# Editing a minibinder against a Natrialbaceae PIN domain-containing protein

Target sequence: MVLLDSTFLIDLFDEDDDAIAALETFDWRDASVSLITVTEVRRGLPEEKIEEFDSILREVGVVQYTIDEGHCALQEHKRLTEDKKSVDNLDLMVAATAIVADEPILTREPETYEPTQAQTQSY

Starting binder: SPALEFVRRLVEAAGDPARSSAVMDEAAEIGDRRLAENPRAGIEFLATILINLKPTPENAKVRFRIIVRLIRYDPAAGGDPELARIIERALDSN

Predicted starting complex, target first:
């Protein structure tokens, strides 16, 4: 199982060859998307694409952001701060979602999550 | 049937992205028109094409363009359960 991030979904909607090919390597209806990612992607979509995006969301698992994810993100933040590193808050929240779900993040930009303990798969 | 004719044309165009895209543009225009006029006719047309296209790299974009059209049908919005089942079967057939 994989957690789809914003880079993957944006590339998919752009009909990027690599993103579409990756979609054929697993049953995409078993994939997960963080509620953080839903908000981020939806905010950036042109109006004519929103209905298509919402249709995909009905087919995949949307993972809520609960106290468990919040606790995980706080622990990651403390660890990164001690190492004098930082990750954007939204990316940290996505990483925490992946860590709690024990699922790798499918992403174009694995370097975004590299300082965190989240696992990644690129495409 | 018109759907099976498009399947034949898409199989023949496989390996040529420009030809595959052009054939799919024609199928999409028909599918979109049918969906607007008669959801059952549009869903049956698109689902028939999807069921008969193998999940290969050459077909990936065409299949994606069909899938996004089919999943726009929302059975929770008062839809016909038979149409939802047709869509589900088409999505699962590959």
């Amino acid at each position: 199982m994989v957690l789809l991030d914003s880079t993957f979904l944006i590339d998919l909607f752009d009909e990027d060859d690599d993103a579409i090919a990756a979609l054929e390597t697993f049953d995409w209806r078993d994939a997960s998307v963080s509620l953080i990612t839903v908000t981020e992607v939806r905010r950036g979509l042109p109006e004519e694409k929103i209905e298509e995006f919402d249709s995909i969301l009905r087919e995949v698992g949307v993972v809520q952001y609960t106290i468990d994810e919040g606790h995980c993100a706080l622990q990651e933040h403390k660890r990164l701060t001690e190492d004098k590193k930082s990750v954007d808050n939204l990316d940290l929240m996505v990483a925490a979602t992946a860590i709690v779900a024990d699922e790798p993040i499918l992403t174009r930009e694995p370097e975004t999550y590299e300082p965190t303990q989240a696992q990644t798969q690129s495409y | 049937s018109p759907a099976l004719e498009f399947v034949r044309r898409l199989v023949e165009a496989a390996g040529d992205p420009a030809r595959s895209s052009a054939v799919m543009d024609e199928a999409a225009e028909i599918g979109d028109r049918r969906l607007a006029e008669n959801p059952r006719a549009g869903i049956e047309f698109l689902a028939t094409i999807l069921i008969n296209l193998k999940p290969t790299p050459e077909n990936a974009k065409v299949r994606f363009r069909i899938i996004v059209r089919l999943i726009r049908y929302d059975p929770a919005a008062g839809g016909d359960p038979e149409l939802a089942r047709i869509i589900e079967r088409a999505l699962d057939s590959n």

Nothing here was measured: all structures and binding effects are computational predictions.

## Isoleucine in place of Pro75

The binder's Pro75, in helix 4, had no steady target contact. With isoleucine there, predicted binding went down. The candidate could not be placed confidently on the target, leaving no contacts to explain the result, and the starting design remained the parent.

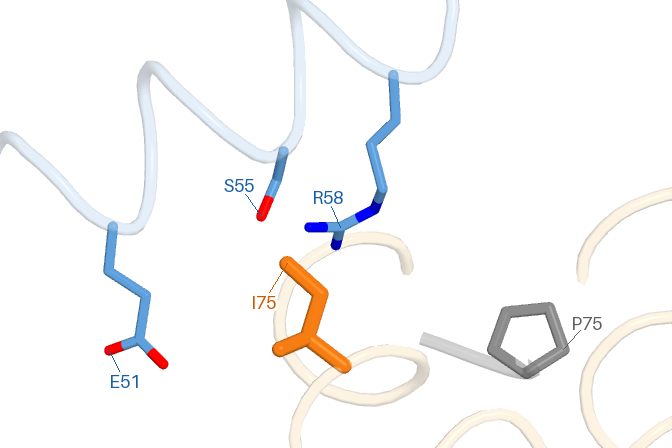
Isoleucine (orange) in place of Pro75 (gray), overlaid on the parent's pose, with target Glu51, Ser55 and Arg58 (blue). In every panel, a dashed line is a polar contact in that particular model; the text follows the consensus of the predictions, so the two can differ.

## Leucine in place of Val68

Val68, also in helix 4, rested against target Glu52. Leucine was predicted to enhance affinity. It met target Ile56 instead, while binder Arg72 gained contact with target Glu51. The longer side chain probably reached a more suitable, hydrophobic partner. This candidate became the parent.

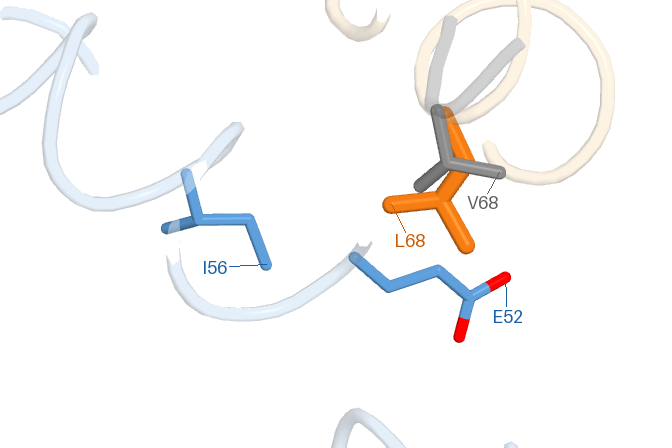
Leucine in place of Val68, with target Glu52 and Ile56.

## Isoleucine in place of Pro75, alongside Leu68

Pro75 still had no lasting partner on the target. Given isoleucine, the binder ended up binding far worse in the model. Its placement was again uncertain, so the cause remained unclear, and the edit was dropped.

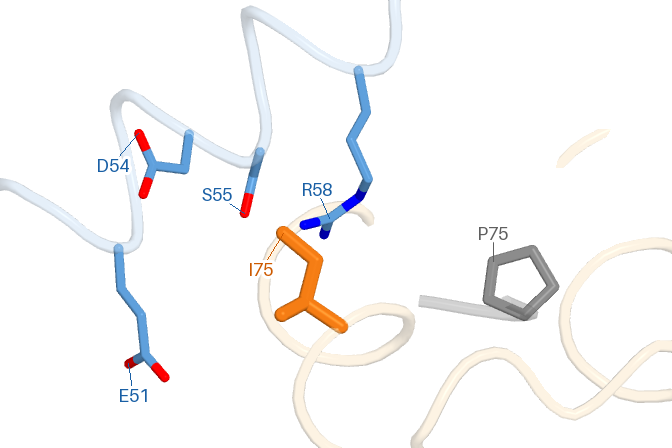
Isoleucine in place of Pro75, overlaid on the parent's pose, with target Glu51, Asp54, Ser55 and Arg58.

## Phenylalanine in place of Ile71, arginine in place of Asp74

In helix 4, Ile71 touched target Ser55, Ile56 and Glu59, with a backbone hydrogen bond to Arg58. Binder Asp74 formed a salt bridge with that same arginine. The candidate was predicted to bind more tightly than the parent.

Phe71 kept those contacts and added target Trp28, which binder Ile67 released. Arg74 paired with target Glu59, and binder Arg65 with target Glu15. Aromatic packing and charge pairing may both have helped, but neither edit was tested alone. Both were carried forward.

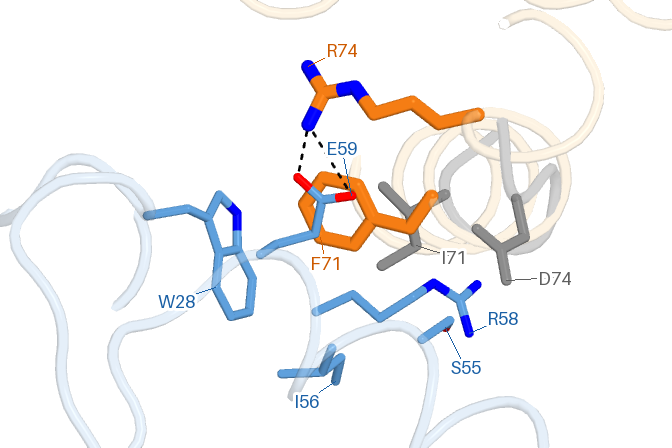
Phenylalanine in place of Ile71 and arginine in place of Asp74, with target Trp28, Ser55, Ile56, Arg58 and Glu59.

## Lysine in place of Arg72

Arg72, in helix 4, lay against target Glu51. With lysine, predicted binding moved little in either direction. Lys72 kept the contact and added a salt bridge, perhaps worth little because water competes for exposed charges. The parent stayed.

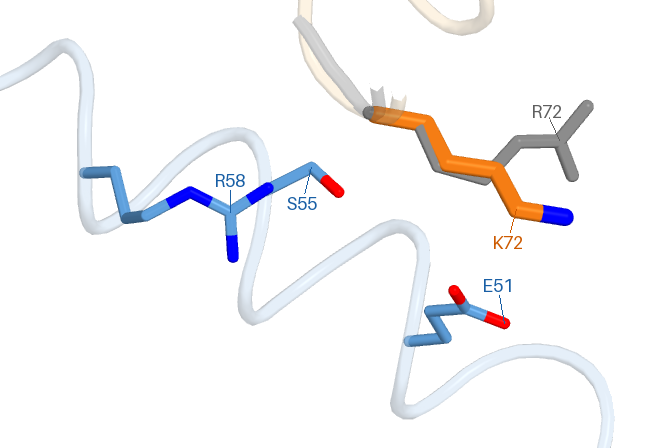
Lysine in place of Arg72, with target Glu51, Ser55 and Arg58.

## Alanine in place of Leu68, histidine in place of Arg72

Leu68 contacted target Ile56, and Arg72 target Glu51. Together, the edits were computed to reduce affinity. Ala68 only grazed target Ser55, while His72 brushed target Glu51, Ser55 and Arg58. Lost hydrophobic packing was a plausible cause, though this candidate could not separate the edits. Neither was kept.

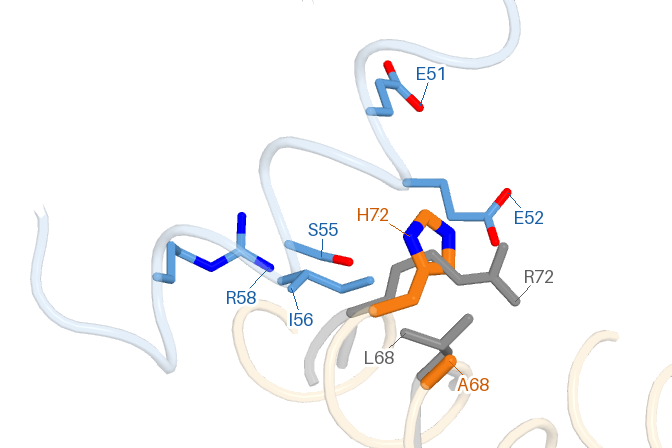
Alanine in place of Leu68 and histidine in place of Arg72, with target Glu51, Glu52, Ser55, Ile56 and Arg58.

## Isoleucine in place of Pro75, alongside Phe71 and Arg74

In this parent, Pro75 touched target Arg58. With isoleucine, the modelled binder ended up binding worse. Ile75 reached both Ser55 and Arg58 on the target, but the binder lost Phe71's backbone hydrogen bond and Arg65's salt bridge. Proline's rigid ring may have supported the local backbone shape, and it was retained.

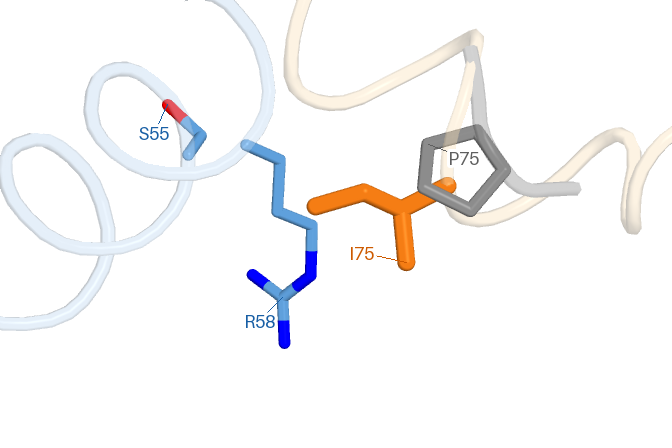
Isoleucine in place of Pro75, with target Ser55 and Arg58.

## Arginine in place of Leu4

Leu4, in helix 1, made no regular contact with the target. The arginine candidate was predicted to bind far more loosely. Arg4 found no partner either, yet the binder shifted and its Lys61 left target Glu15. A charge here may have disturbed the binder's own helix packing. The edit was discarded.

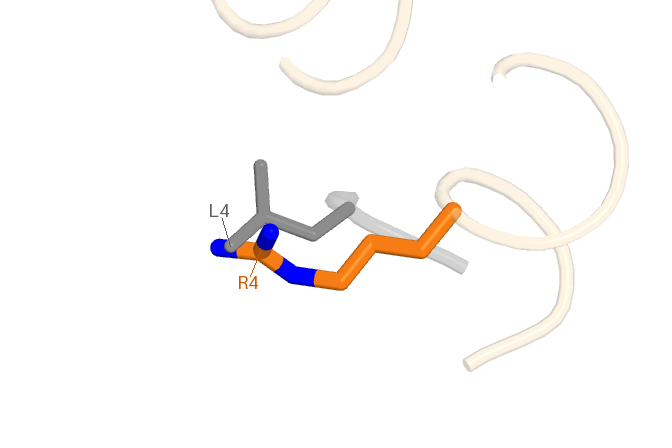
Arginine in place of Leu4, with no target residue near enough to show.

## Lysine in place of Arg74

Arg74 lay against target Glu59 in a salt bridge. Lysine sent predicted binding sharply downward. Lys74 held no steady contact, and binder Phe71, Arg72 and Pro75 each lost an interaction. Positive charge alone seemed insufficient; arginine's reach and broad guanidinium group probably mattered. Arg74 stayed.

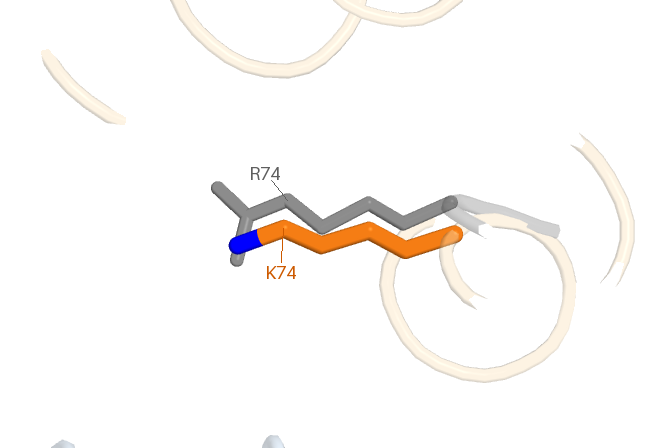
Lysine in place of Arg74, with the parent overlaid on the new pose and no target residue close enough to draw.

## Histidine in place of Arg72

Arg72 leaned on target Glu51. Histidine alone was affinity-neutral in the prediction. It preserved that contact and added a hydrogen bond, suggesting that several polar side chains could serve here. This also pointed to Ala68 as the likelier problem in the earlier pair. The parent was unchanged.

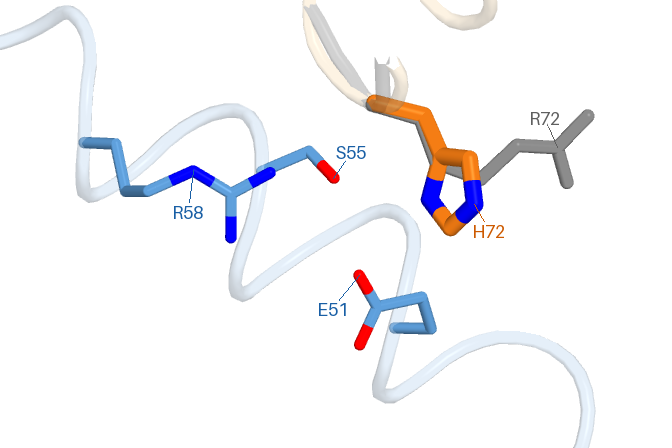
Histidine in place of Arg72, with target Glu51, Ser55 and Arg58.

## Threonine in place of Arg72, phenylalanine in place of Arg74

The two arginines engaged target Glu51 and Glu59, respectively. With both replaced, the binder was expected to bind much worse. Thr72 touched target Glu51 and Glu52, but Phe74 scarcely reached target Glu59. Losing that salt bridge fitted the result with Lys74, although threonine's share was unknown. Both edits were dropped.

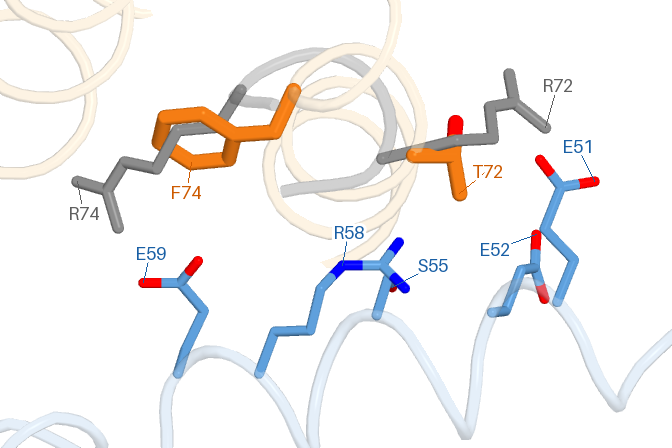
Threonine in place of Arg72 and phenylalanine in place of Arg74, with target Glu51, Glu52, Ser55, Arg58 and Glu59.

## Histidine in place of Arg63, glutamate in place of Pro75

Arg63, in helix 4, formed a salt bridge with target Glu24, and Pro75 touched target Arg58. This candidate bound far more loosely than the parent in the model. Glu75 gained a salt bridge to target Arg58, but His63 had no steady partner and Phe71 lost its backbone hydrogen bond. Either edit could have been responsible, and neither was kept.

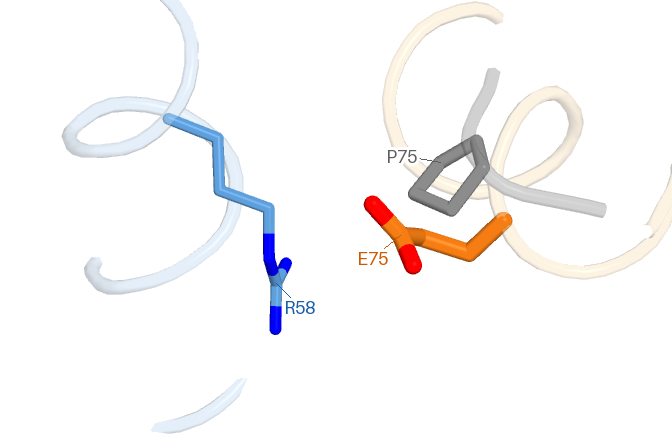
Glutamate in place of Pro75, with target Arg58.

## Aspartate in place of Arg63

Arg63 was paired with target Glu24. With aspartate, predicted binding fell steeply. Asp63 only skimmed target Arg29, and the binder shifted, its Lys61 trading target Glu15 and Asp17 for Glu24. Like histidine, aspartate removed a long, positive side chain, and it probably added repulsion from this acidic surface. Arg63 stayed.

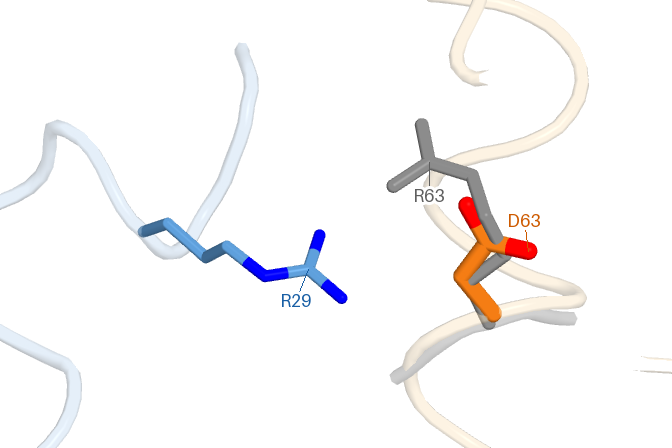
Aspartate in place of Arg63, with the parent overlaid on the new pose and target Arg29 shown.

## Lysine in place of Phe71

Phe71 nestled among target Trp28, Ser55, Ile56 and Glu59. Lysine was predicted to reduce affinity greatly. No reliable placement emerged, so new contacts could not be read. A charged tip was presumably a poor substitute for a ring beside tryptophan and isoleucine. The parent stood.

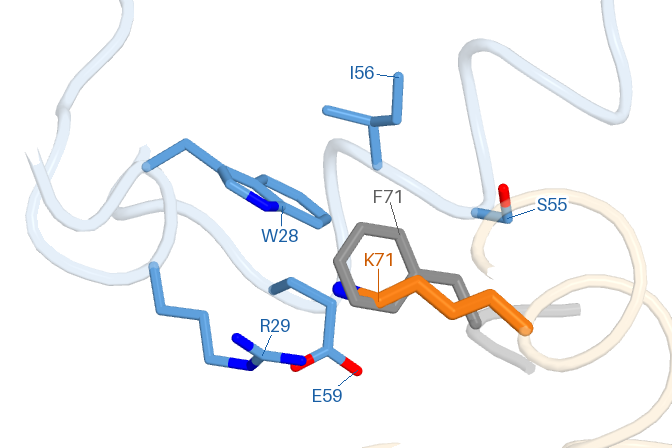
Lysine in place of Phe71, with target Trp28, Arg29, Ser55, Ile56 and Glu59.

## Glutamate in place of Phe64

Phe64, in helix 4, covered target Leu12, Ile20, Leu23 and Trp28. With glutamate, the binder came out binding worse in the prediction. It shifted, and Glu64 retained only target Leu23. A carboxylate, which is costly to strip of water, probably suited this hydrophobic patch poorly. The edit was set aside.

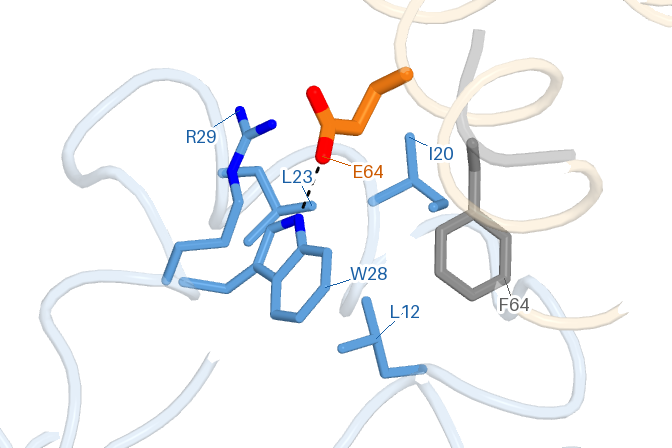
Glutamate in place of Phe64, with target Leu12, Ile20, Leu23, Trp28 and Arg29.

## Leucine in place of Phe64

Phe64 again began against target Leu12, Ile20, Leu23 and Trp28. The leucine candidate was predicted to bind more tightly. Leu64 contacted target Ile20, Leu23 and Glu24. The binder shifted, bringing its Lys61 to target Ala21 and its Arg65 to target Ile20, while Arg63 lost its salt bridge.

Glutamate had caused a similar rearrangement, so movement alone did not explain the gain. Leucine probably fitted the new position while keeping the patch hydrophobic. The edit was kept.

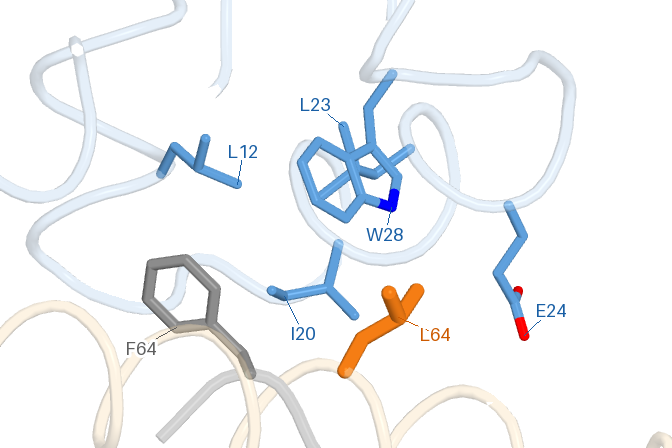
Leucine in place of Phe64, with target Leu12, Ile20, Leu23, Glu24 and Trp28.

## The resulting design

The best design combined Leu64, Leu68, Phe71 and Arg74. It had a confidently modelled interface and was predicted to bind far better than the starting binder.

Final binder: SPALEFVRRLVEAAGDPARSSAVMDEAAEIGDRRLAENPRAGIEFLATILINLKPTPENAKVRLRIILRLFRYRPAAGGDPELARIIERALDSN

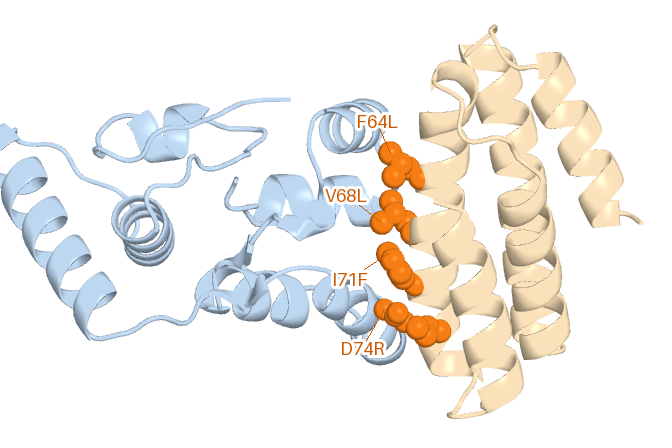
The final complex, with the target pale blue, the binder pale orange and side chains that differ from the start as orange spheres.

## What this target wants

The predictions favored a hydrophobic stripe along binder helix 4. Leu64 finished against target Ile20 and Leu23, Leu68 against target Leu12, and Phe71 against target Trp28 and Ile56. Fit seemed to count more than size, since leucine outperformed a larger residue at 64 and a smaller one at 68.

Around that stripe, they favored positive side chains facing the target's acids. Binder Arg74 paired with target Glu59, and lysine could not replace it. Binder Arg65, Arg69 and Arg72 ended up paired with target Glu15, although position 72 had earlier tolerated lysine or histidine. Arg63 was worth keeping in the parent where it was tested, even though its salt bridge later disappeared.

The predictions argued against glutamate at binder position 64, lysine at 71, aspartate at 63 and replacing Pro75. They also disfavored arginine in place of Leu4, away from the interface, where an edit could apparently still unsettle the way the binder met its target.